Interviewer: What surface does this nanobody cover on its target, the HEPN domain-containing protein from Sulfobacillus thermosulfidooxidans?

The target sequence is: MRERFSMNDPVKMWRAYAQEDLDVARHAVSVGWLNSACFHAQQCGEKWLKALLTYYGQPVPRSHDLDYLADLVEPFAKNVGDIREATLVLTEYAVSSRYPSPLEIDVDEAAQAVSYAQQIQEWAEVHLARSAD

The starting nanobody is: QVQLQESGGGLVQAGGSLRLSCAASGSISSIKIMGWYRQAPGKEREFVAGITSRGSAIYADSVKGRFTISRDNDTVYLQMNSLKPEDTAVYYCAAAFNYFFRRRSRVDYWGQGTQVTVSS

Structure prediction before any mutation:
């Protein structure tokens, strides 16, 4: 079960799972599943940041705090400021089941979450460039 | 409980600068983000800027490049440069236990406000 992939395979796996989450999030918006859209948008951003940590040979912590993960990536990546807002807002959706009284998520909020996930993906792709392929 | 005390408001000519300060006290360990909202007469209170305990900053589009938020321990500062008449408002320090700071309904504590007036 362990060691099913080479060192390059873990980065490719993170990337594939992140893309899957983004696709699920877009679909969820289209069918009105707005909480699910936000959750998968957060998962997309999380997996991209973990892909970068793996790529840079850094430890991958068990964290859903995207702003914290972005701090860990920042010494190795450029323009982390471009995704800072996205990481802050998306972090709130990782633990929506922990909210005692979660606010109702509207369609504009869900669409924004998907847009933030896309921003993180596009930013991360620049840093992985064709080396992950 | 959290108490927020603003200072630094005033009257300034268009193109001028002001620096606002907000000191937080009380049960502040749970605050995730602090920052500023503003309310012009007849308008809704709107987000201006926020900063996390780790120093990550977010800005409203209308102030990007002109305003800089910063913090030193439990005090948050808003440096406002290139001020315009449309920046005239009461500025409220705000604190939240979450990162949805752009949404007014997610702010947990407010200061009393400080007036900023920018003359043409």
């Amino acid at each position: 079960m362990r060691e099913r992939f080479s060192m390059n395979d873990p980065v490719k796996m993170w990337r594939a799972y992140a893309q899957e989450d983004l696709d699920v999030a877009r679909h969820a918006v289209s069918v009105g599943w707005l909480n699910s859209a936000c959750f998968h948008a957060q998962q997309c951003g999380e997996k991209w940041l973990k892909a970068l940590l793996t790529y840079y040979g850094q430890p991958v912590p068990r964290s859903h705090d995207l702003d914290y993960l972005a701090d860990l990536v920042e010494p190795f990546a450029k323009n982390v400021g471009d995704i800072r807002e996205a990481t802050l807002v998306l972090t709130e959706y990782a633990v929506s089941s922990r909210y005692p009284s979660p606010l109702e998520i509207d369609v504009d909020e869900a669409a924004q979450a998907v847009s933030y996930a896309q921003q993180i993906q596009e930013w991360a792709e620049v840093h992985l460039a064709r080396s992950a392929d | 409980q959290v108490q927020l005390q603003e200072s630094g408001g005033g009257l300034v000519q268009a193109g001028g600068s002001l620096r606002l300060s907000c000191a937080a006290s009380g049960s502040i360990s749970s605050i995730k983000i602090m920052g500023w909202y503003r309310q012009a007469p007849g308008k809704e209170r709107e987000f201006v800027a926020g900063i996390t305990s780790r120093g990550s900053a977010i800005y409203a589009d209308s102030v990007k490049g002109r305003f800089t938020i910063s913090r030193d321990n439990d005090t948050v500062y808003l440096q406002m440069n290139s001020l315009k008449p449309e920046d005239t408002a009461v500025y409220y320090c705000a604190a939240a236990f979450n990162y949805f700071f752009r949404r007014r309904s997610r702010v947990d504590y407010w200061g009393q406000g400080t007036q900023v007036t920018v003359s043409s």

Designer: It covers a mostly helical, acidic surface, with some hydrophobic side chains and a neighboring loop. All structures and outcomes here come from prediction, and none from measurement. Each trial edits the best design so far, called the template, and is compared with it. Residues are numbered sequentially along each chain, not by an antibody scheme.

Interviewer: What does R54Y do in the binder's CDR2?

Designer: R54 forms salt bridges with target D65, D67 and D71 and lies against D67 and Y68. The edit ranks far lower. No reliable pose emerges, probably because a neutral ring cannot replace a positive charge among clustered carboxylates.

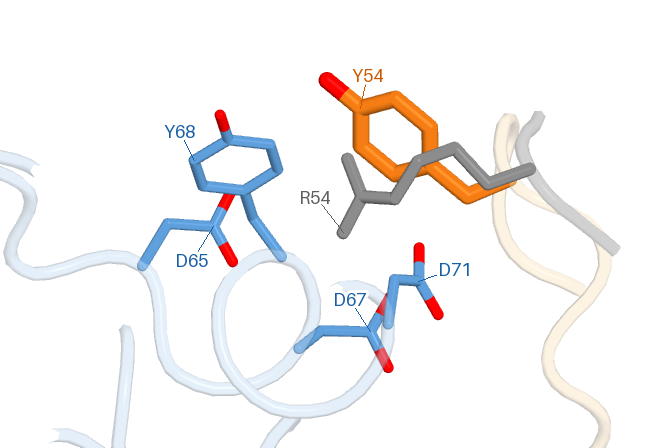
R54Y is overlaid on the template's pose near D65, D67, Y68 and D71, with the old side chain gray, the new one orange and target residues blue. These views use one predicted model apiece and draw its polar contacts as dashes; only those that persist from model to model count as bonds in the text.

Interviewer: What about I58R, in the same loop?

Designer: I58 rests against target E85. The predicted effect is strongly negative, and the binder's placement becomes uncertain. Arginine beside glutamate sounds attractive, but this spot may need compact, nonpolar packing more than charge.

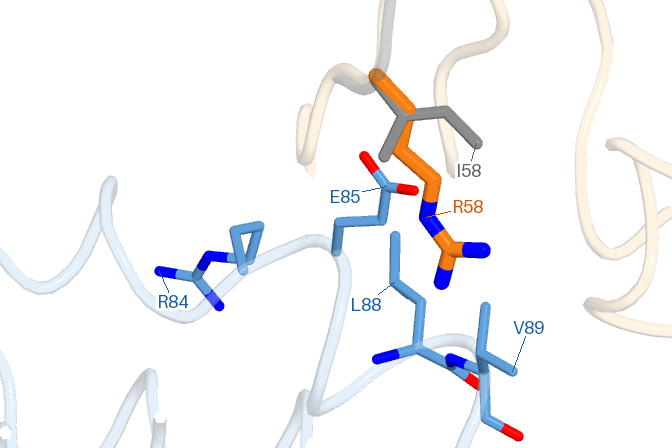
I58R is overlaid on the template's pose near target R84, E85, L88 and V89.

Interviewer: How does R54I fare?

Designer: It replaces the arginine that reaches the target's aspartates and Y68. The calculation strongly disfavors it and yields no dependable pose. Isoleucine offers hydrophobic surface, but presumably leaves those acids without a partner.

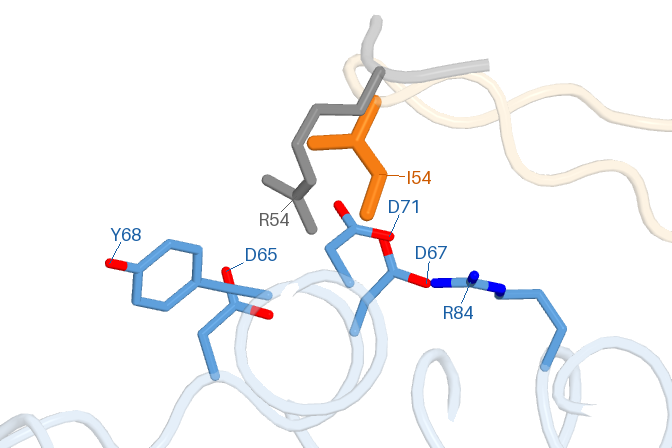
R54I is overlaid on the template's pose near target D65, D67, Y68, D71 and R84.

Interviewer: And Y99W, in CDR3?

Designer: Y99 sits against target L88 and E92, with a backbone hydrogen bond to E92. The modelled interface deteriorates sharply. There is no trustworthy pose to inspect, though the larger indole may not fit where tyrosine does.

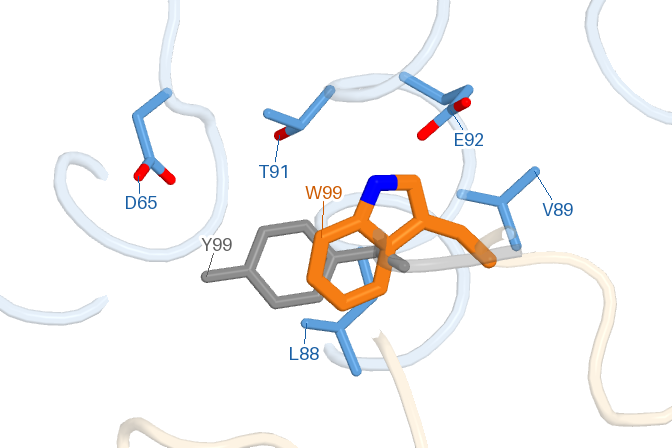
Y99W is shown with target D65, L88, V89, T91 and E92.

Interviewer: What happens with I58Q?

Designer: The isoleucine touching target E85 becomes a neutral amide. This is predicted to be very damaging, and the binder has no clear placement. Since glutamine is uncharged, the trouble at this position may be lost hydrophobic character.

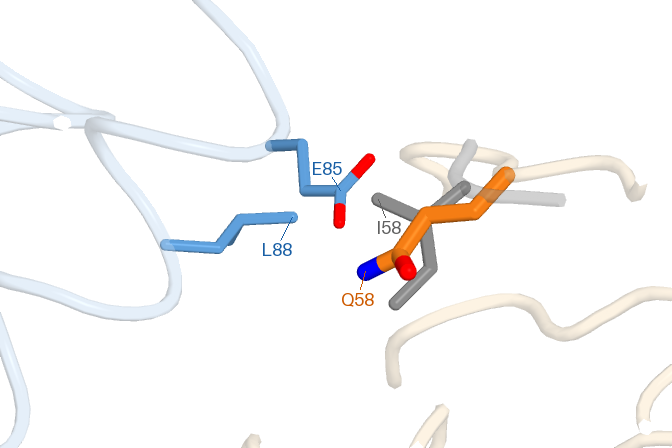
I58Q is shown with target E85 and L88.

Interviewer: How about R54L?

Designer: Leucine replaces the arginine paired with target D65, D67 and D71. It ranks far lower, without a convincing pose. Branching the side chain differently from isoleucine apparently cannot make up for the missing charge.

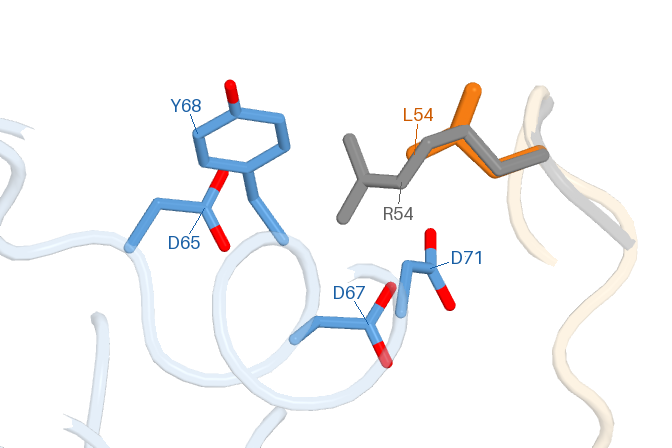
R54L is overlaid on the template's pose near target D65, D67, Y68 and D71.

Interviewer: What does R106Y change?

Designer: Binder R106, in CDR3, leans on L103 in the target's loop. The predicted effect is negative, so the starting design remains the template. Tyrosine keeps that contact and hydrogen bonds to target E109, but a positive charge probably suits this acidic neighborhood better.

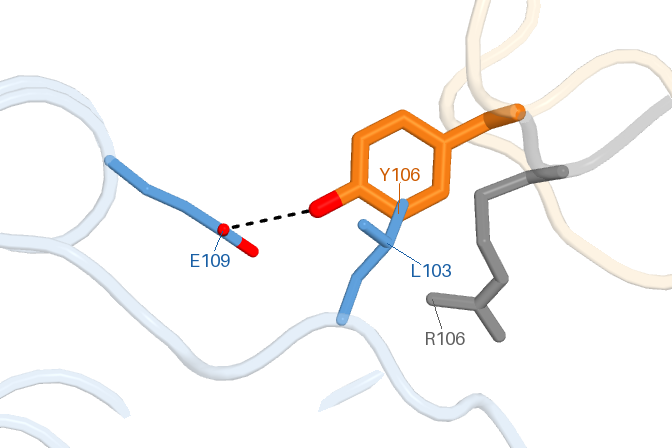
R106Y is shown with target L103 and E109.

Interviewer: And R103K, also in CDR3?

Designer: Binder R103 lies against target E109 and forms a salt bridge with it. The modelled interface improves, and this becomes the template. Lysine bridges to both target D106 and E109, suggesting that its compact charged tip fits well between them.

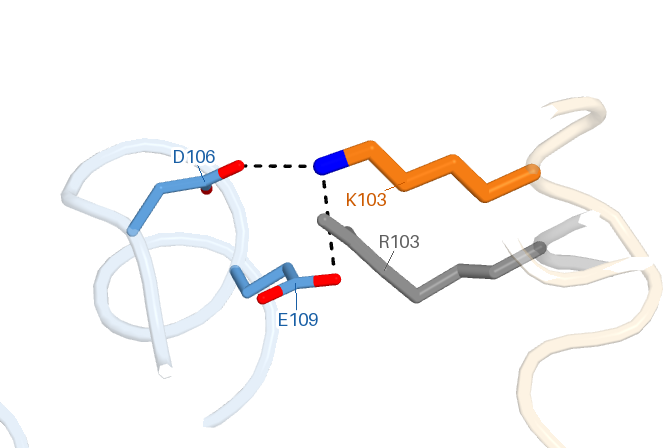
R103K is shown with target D106 and E109.

Interviewer: How does I58H do on that template?

Designer: I58 still touches target E85. Histidine is heavily disfavored by the calculation, and the pose is unresolved. A flat, polar ring is probably a poor substitute for a branched hydrocarbon here.

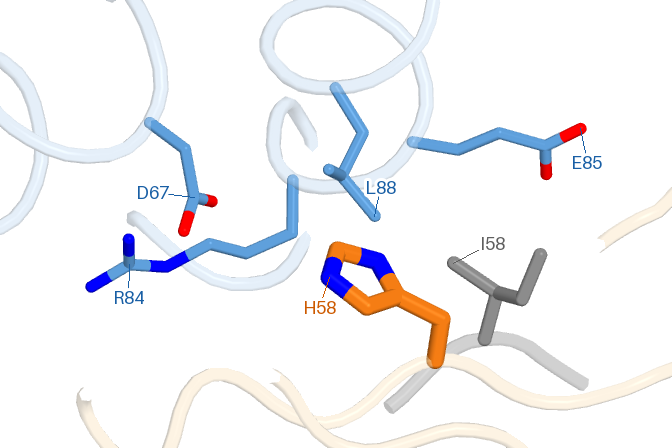
I58H is shown with target D67, R84, E85 and L88.

Interviewer: What comes of F100L?

Designer: F100, in CDR3, contacts target V89, E92, Y93 and L103. The edit is predicted to be advantageous and is carried forward. Leucine loses Y93 but retains the other contacts, so a smaller hydrophobic group may settle more easily into this patch.

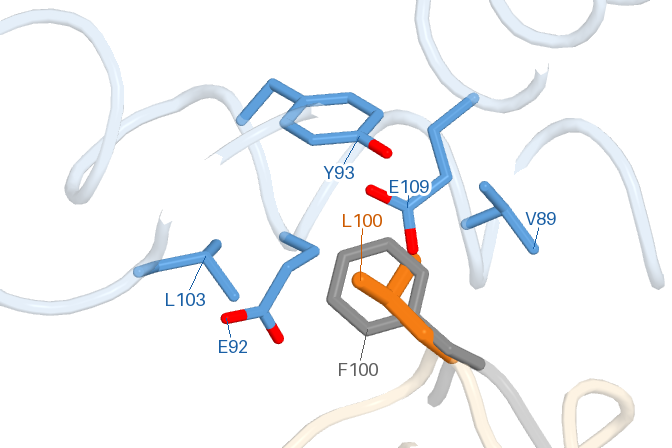
F100L is shown with target V89, E92, Y93, L103 and E109.

Interviewer: What about I58N?

Designer: A short amide replaces the isoleucine beside target E85. The design ranks lower. Asparagine loses that contact and only grazes target L88, consistent with a position that needs nonpolar bulk.

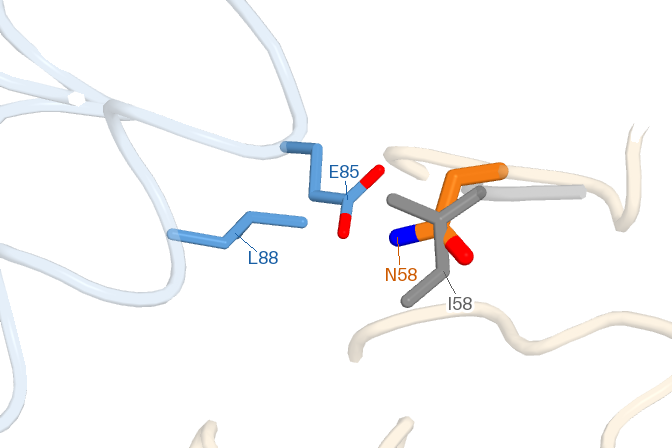
I58N is shown with target E85 and L88.

Interviewer: How does R106L turn out?

Designer: In the current template, binder R106 touches target L103, hydrogen bonds to the backbone of E104 and forms a salt bridge with E109. The modelled interface deteriorates. Leucine keeps only the L103 contact. Elsewhere, binder S56 leaves target L88, and binder K103 loses its bridge to target D106. Arginine's polar end probably helps hold this part of CDR3 in place.

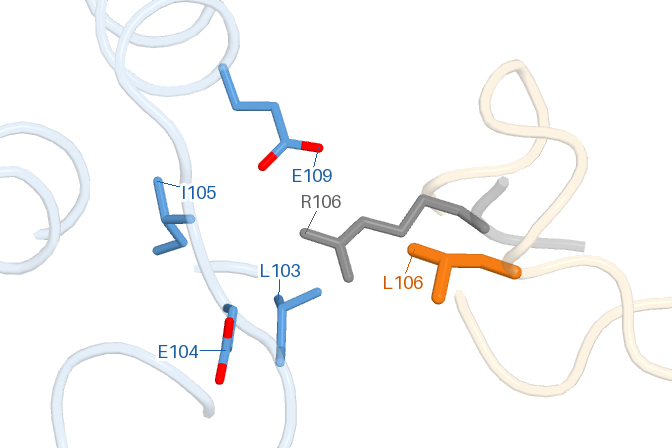
R106L is shown with target L103, E104, I105 and E109.

Interviewer: And Y99E?

Designer: Y99 now lies across target L88, T91 and E92, keeping its backbone hydrogen bond to E92. Glutamate is predicted to be severely damaging, and no credible pose results. It likely sacrifices the ring's packing while bringing a negative charge toward an acidic surface.

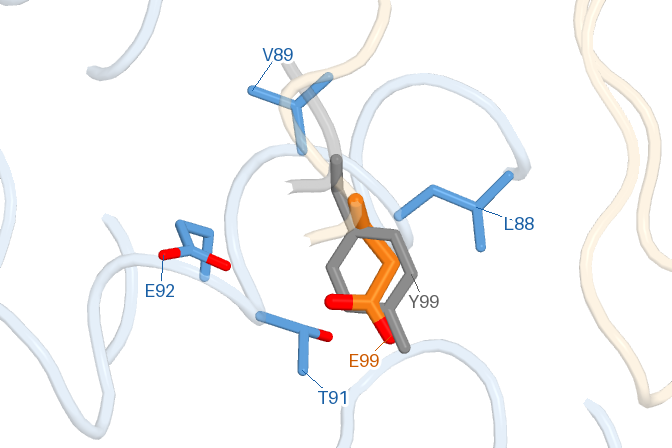
Y99E is shown with target L88, V89, T91 and E92.

Interviewer: Where does R54V land?

Designer: Here R54 bridges to target D67 and D71 and rests on Y68. The variant ranks far lower. Valine makes no persistent target contact, presumably being too short to reach and unable to pair with acids.

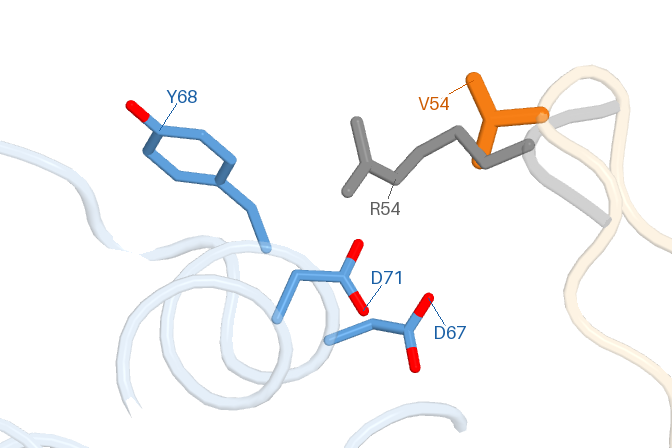
R54V is shown with target D67, Y68 and D71.

Interviewer: What does A96L do?

Designer: A96, near the start of CDR3, has no stable contact with the target. The edit is favored by the calculation and joins the template. Leucine has no such contact either, but other positions change. Binder I58 gains target L88, binder L100 gains target Y93, and binder F101 gains target E85, while binder K103 loses its salt bridge to target E109. The added bulk may reposition the loop from within, though the contacts do not establish the cause.

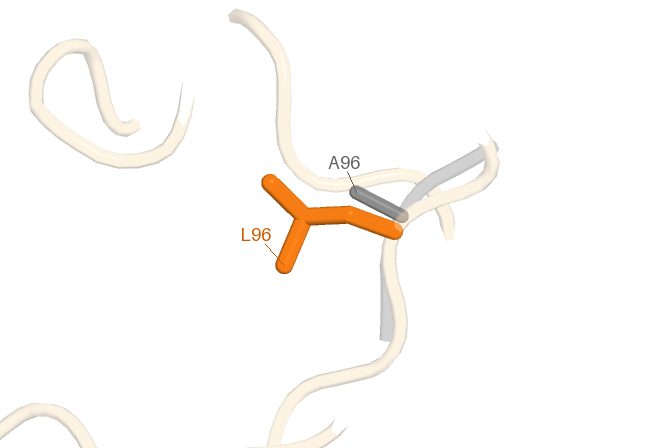
A96L is shown with no target residue close enough to be drawn.

Interviewer: What happens with L100W?

Designer: Binder L100 now touches target E92 and Y93. The predicted effect is negative, so leucine stays. Tryptophan reaches target V89, Y93, E109, Q112 and Y116 and hydrogen bonds to Y93. Binder F101 gains target L88, and binder K103 regains its bridge to target E109. However, position 100 leaves target E92, and binder K32 loses its salt bridge to that residue. The bulky ring may disturb the fit around E92, outweighing the wider contact.

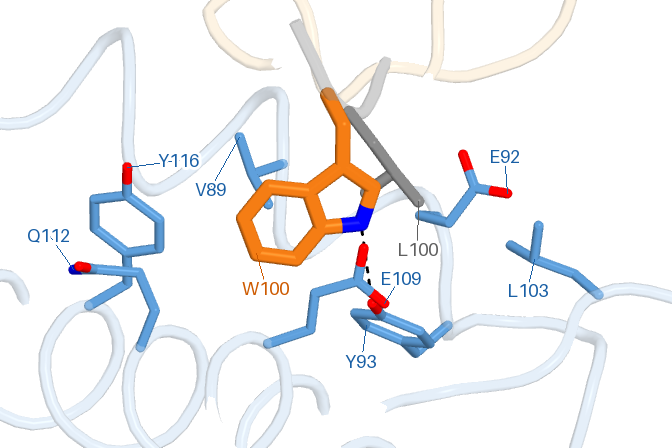
L100W is shown with target V89, E92, Y93, L103, E109, Q112 and Y116.

Interviewer: Which design is best overall?

Designer: It is A96L+F100L+R103K, which ranks far higher than the start and has a confidently predicted interface.

Its sequence is: QVQLQESGGGLVQAGGSLRLSCAASGSISSIKIMGWYRQAPGKEREFVAGITSRGSAIYADSVKGRFTISRDNDTVYLQMNSLKPEDTAVYYCAALFNYLFRKRSRVDYWGQGTQVTVSS

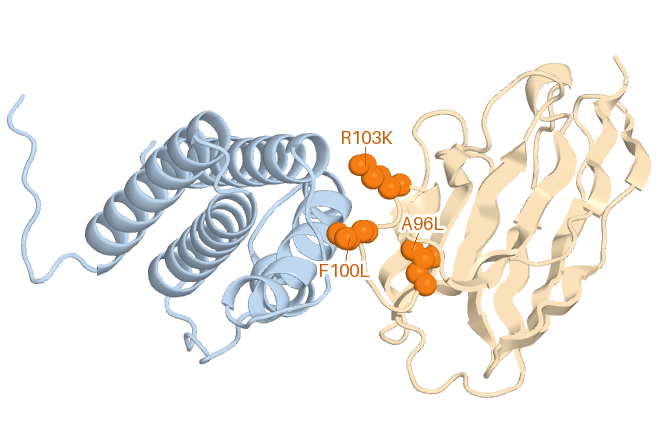
The final complex shows the target in pale blue and the binder in pale orange, with side chains that differ from the start as orange spheres.

Interviewer: What does this target want from a binder?

Designer: The predictions favor positive charges around a closely fitted hydrophobic center. On the charged side, binder R54 pairs with target D67 and D71, binder K32 with target E92, binder R102 with target E85, binder K103 with target D106, and binder R106 with target E109. Arginine is preferred to the neutral replacements tried at 54 and 106, and lysine to arginine at 103.

In the center, the predictions favor binder isoleucine at 58, tyrosine at 99 and leucine at 100, which together with F101 cover the target's helical stretch from E85 to Y93. Leucine at binder position 96 appears to help indirectly. The roles of binder K32, F101 and R102 rest on contacts alone, since no trial edits them.

The calculations argue against removing the charge at binder 54 or 106, making 58 polar, placing an acid at 99, or enlarging 99 or 100 to tryptophan.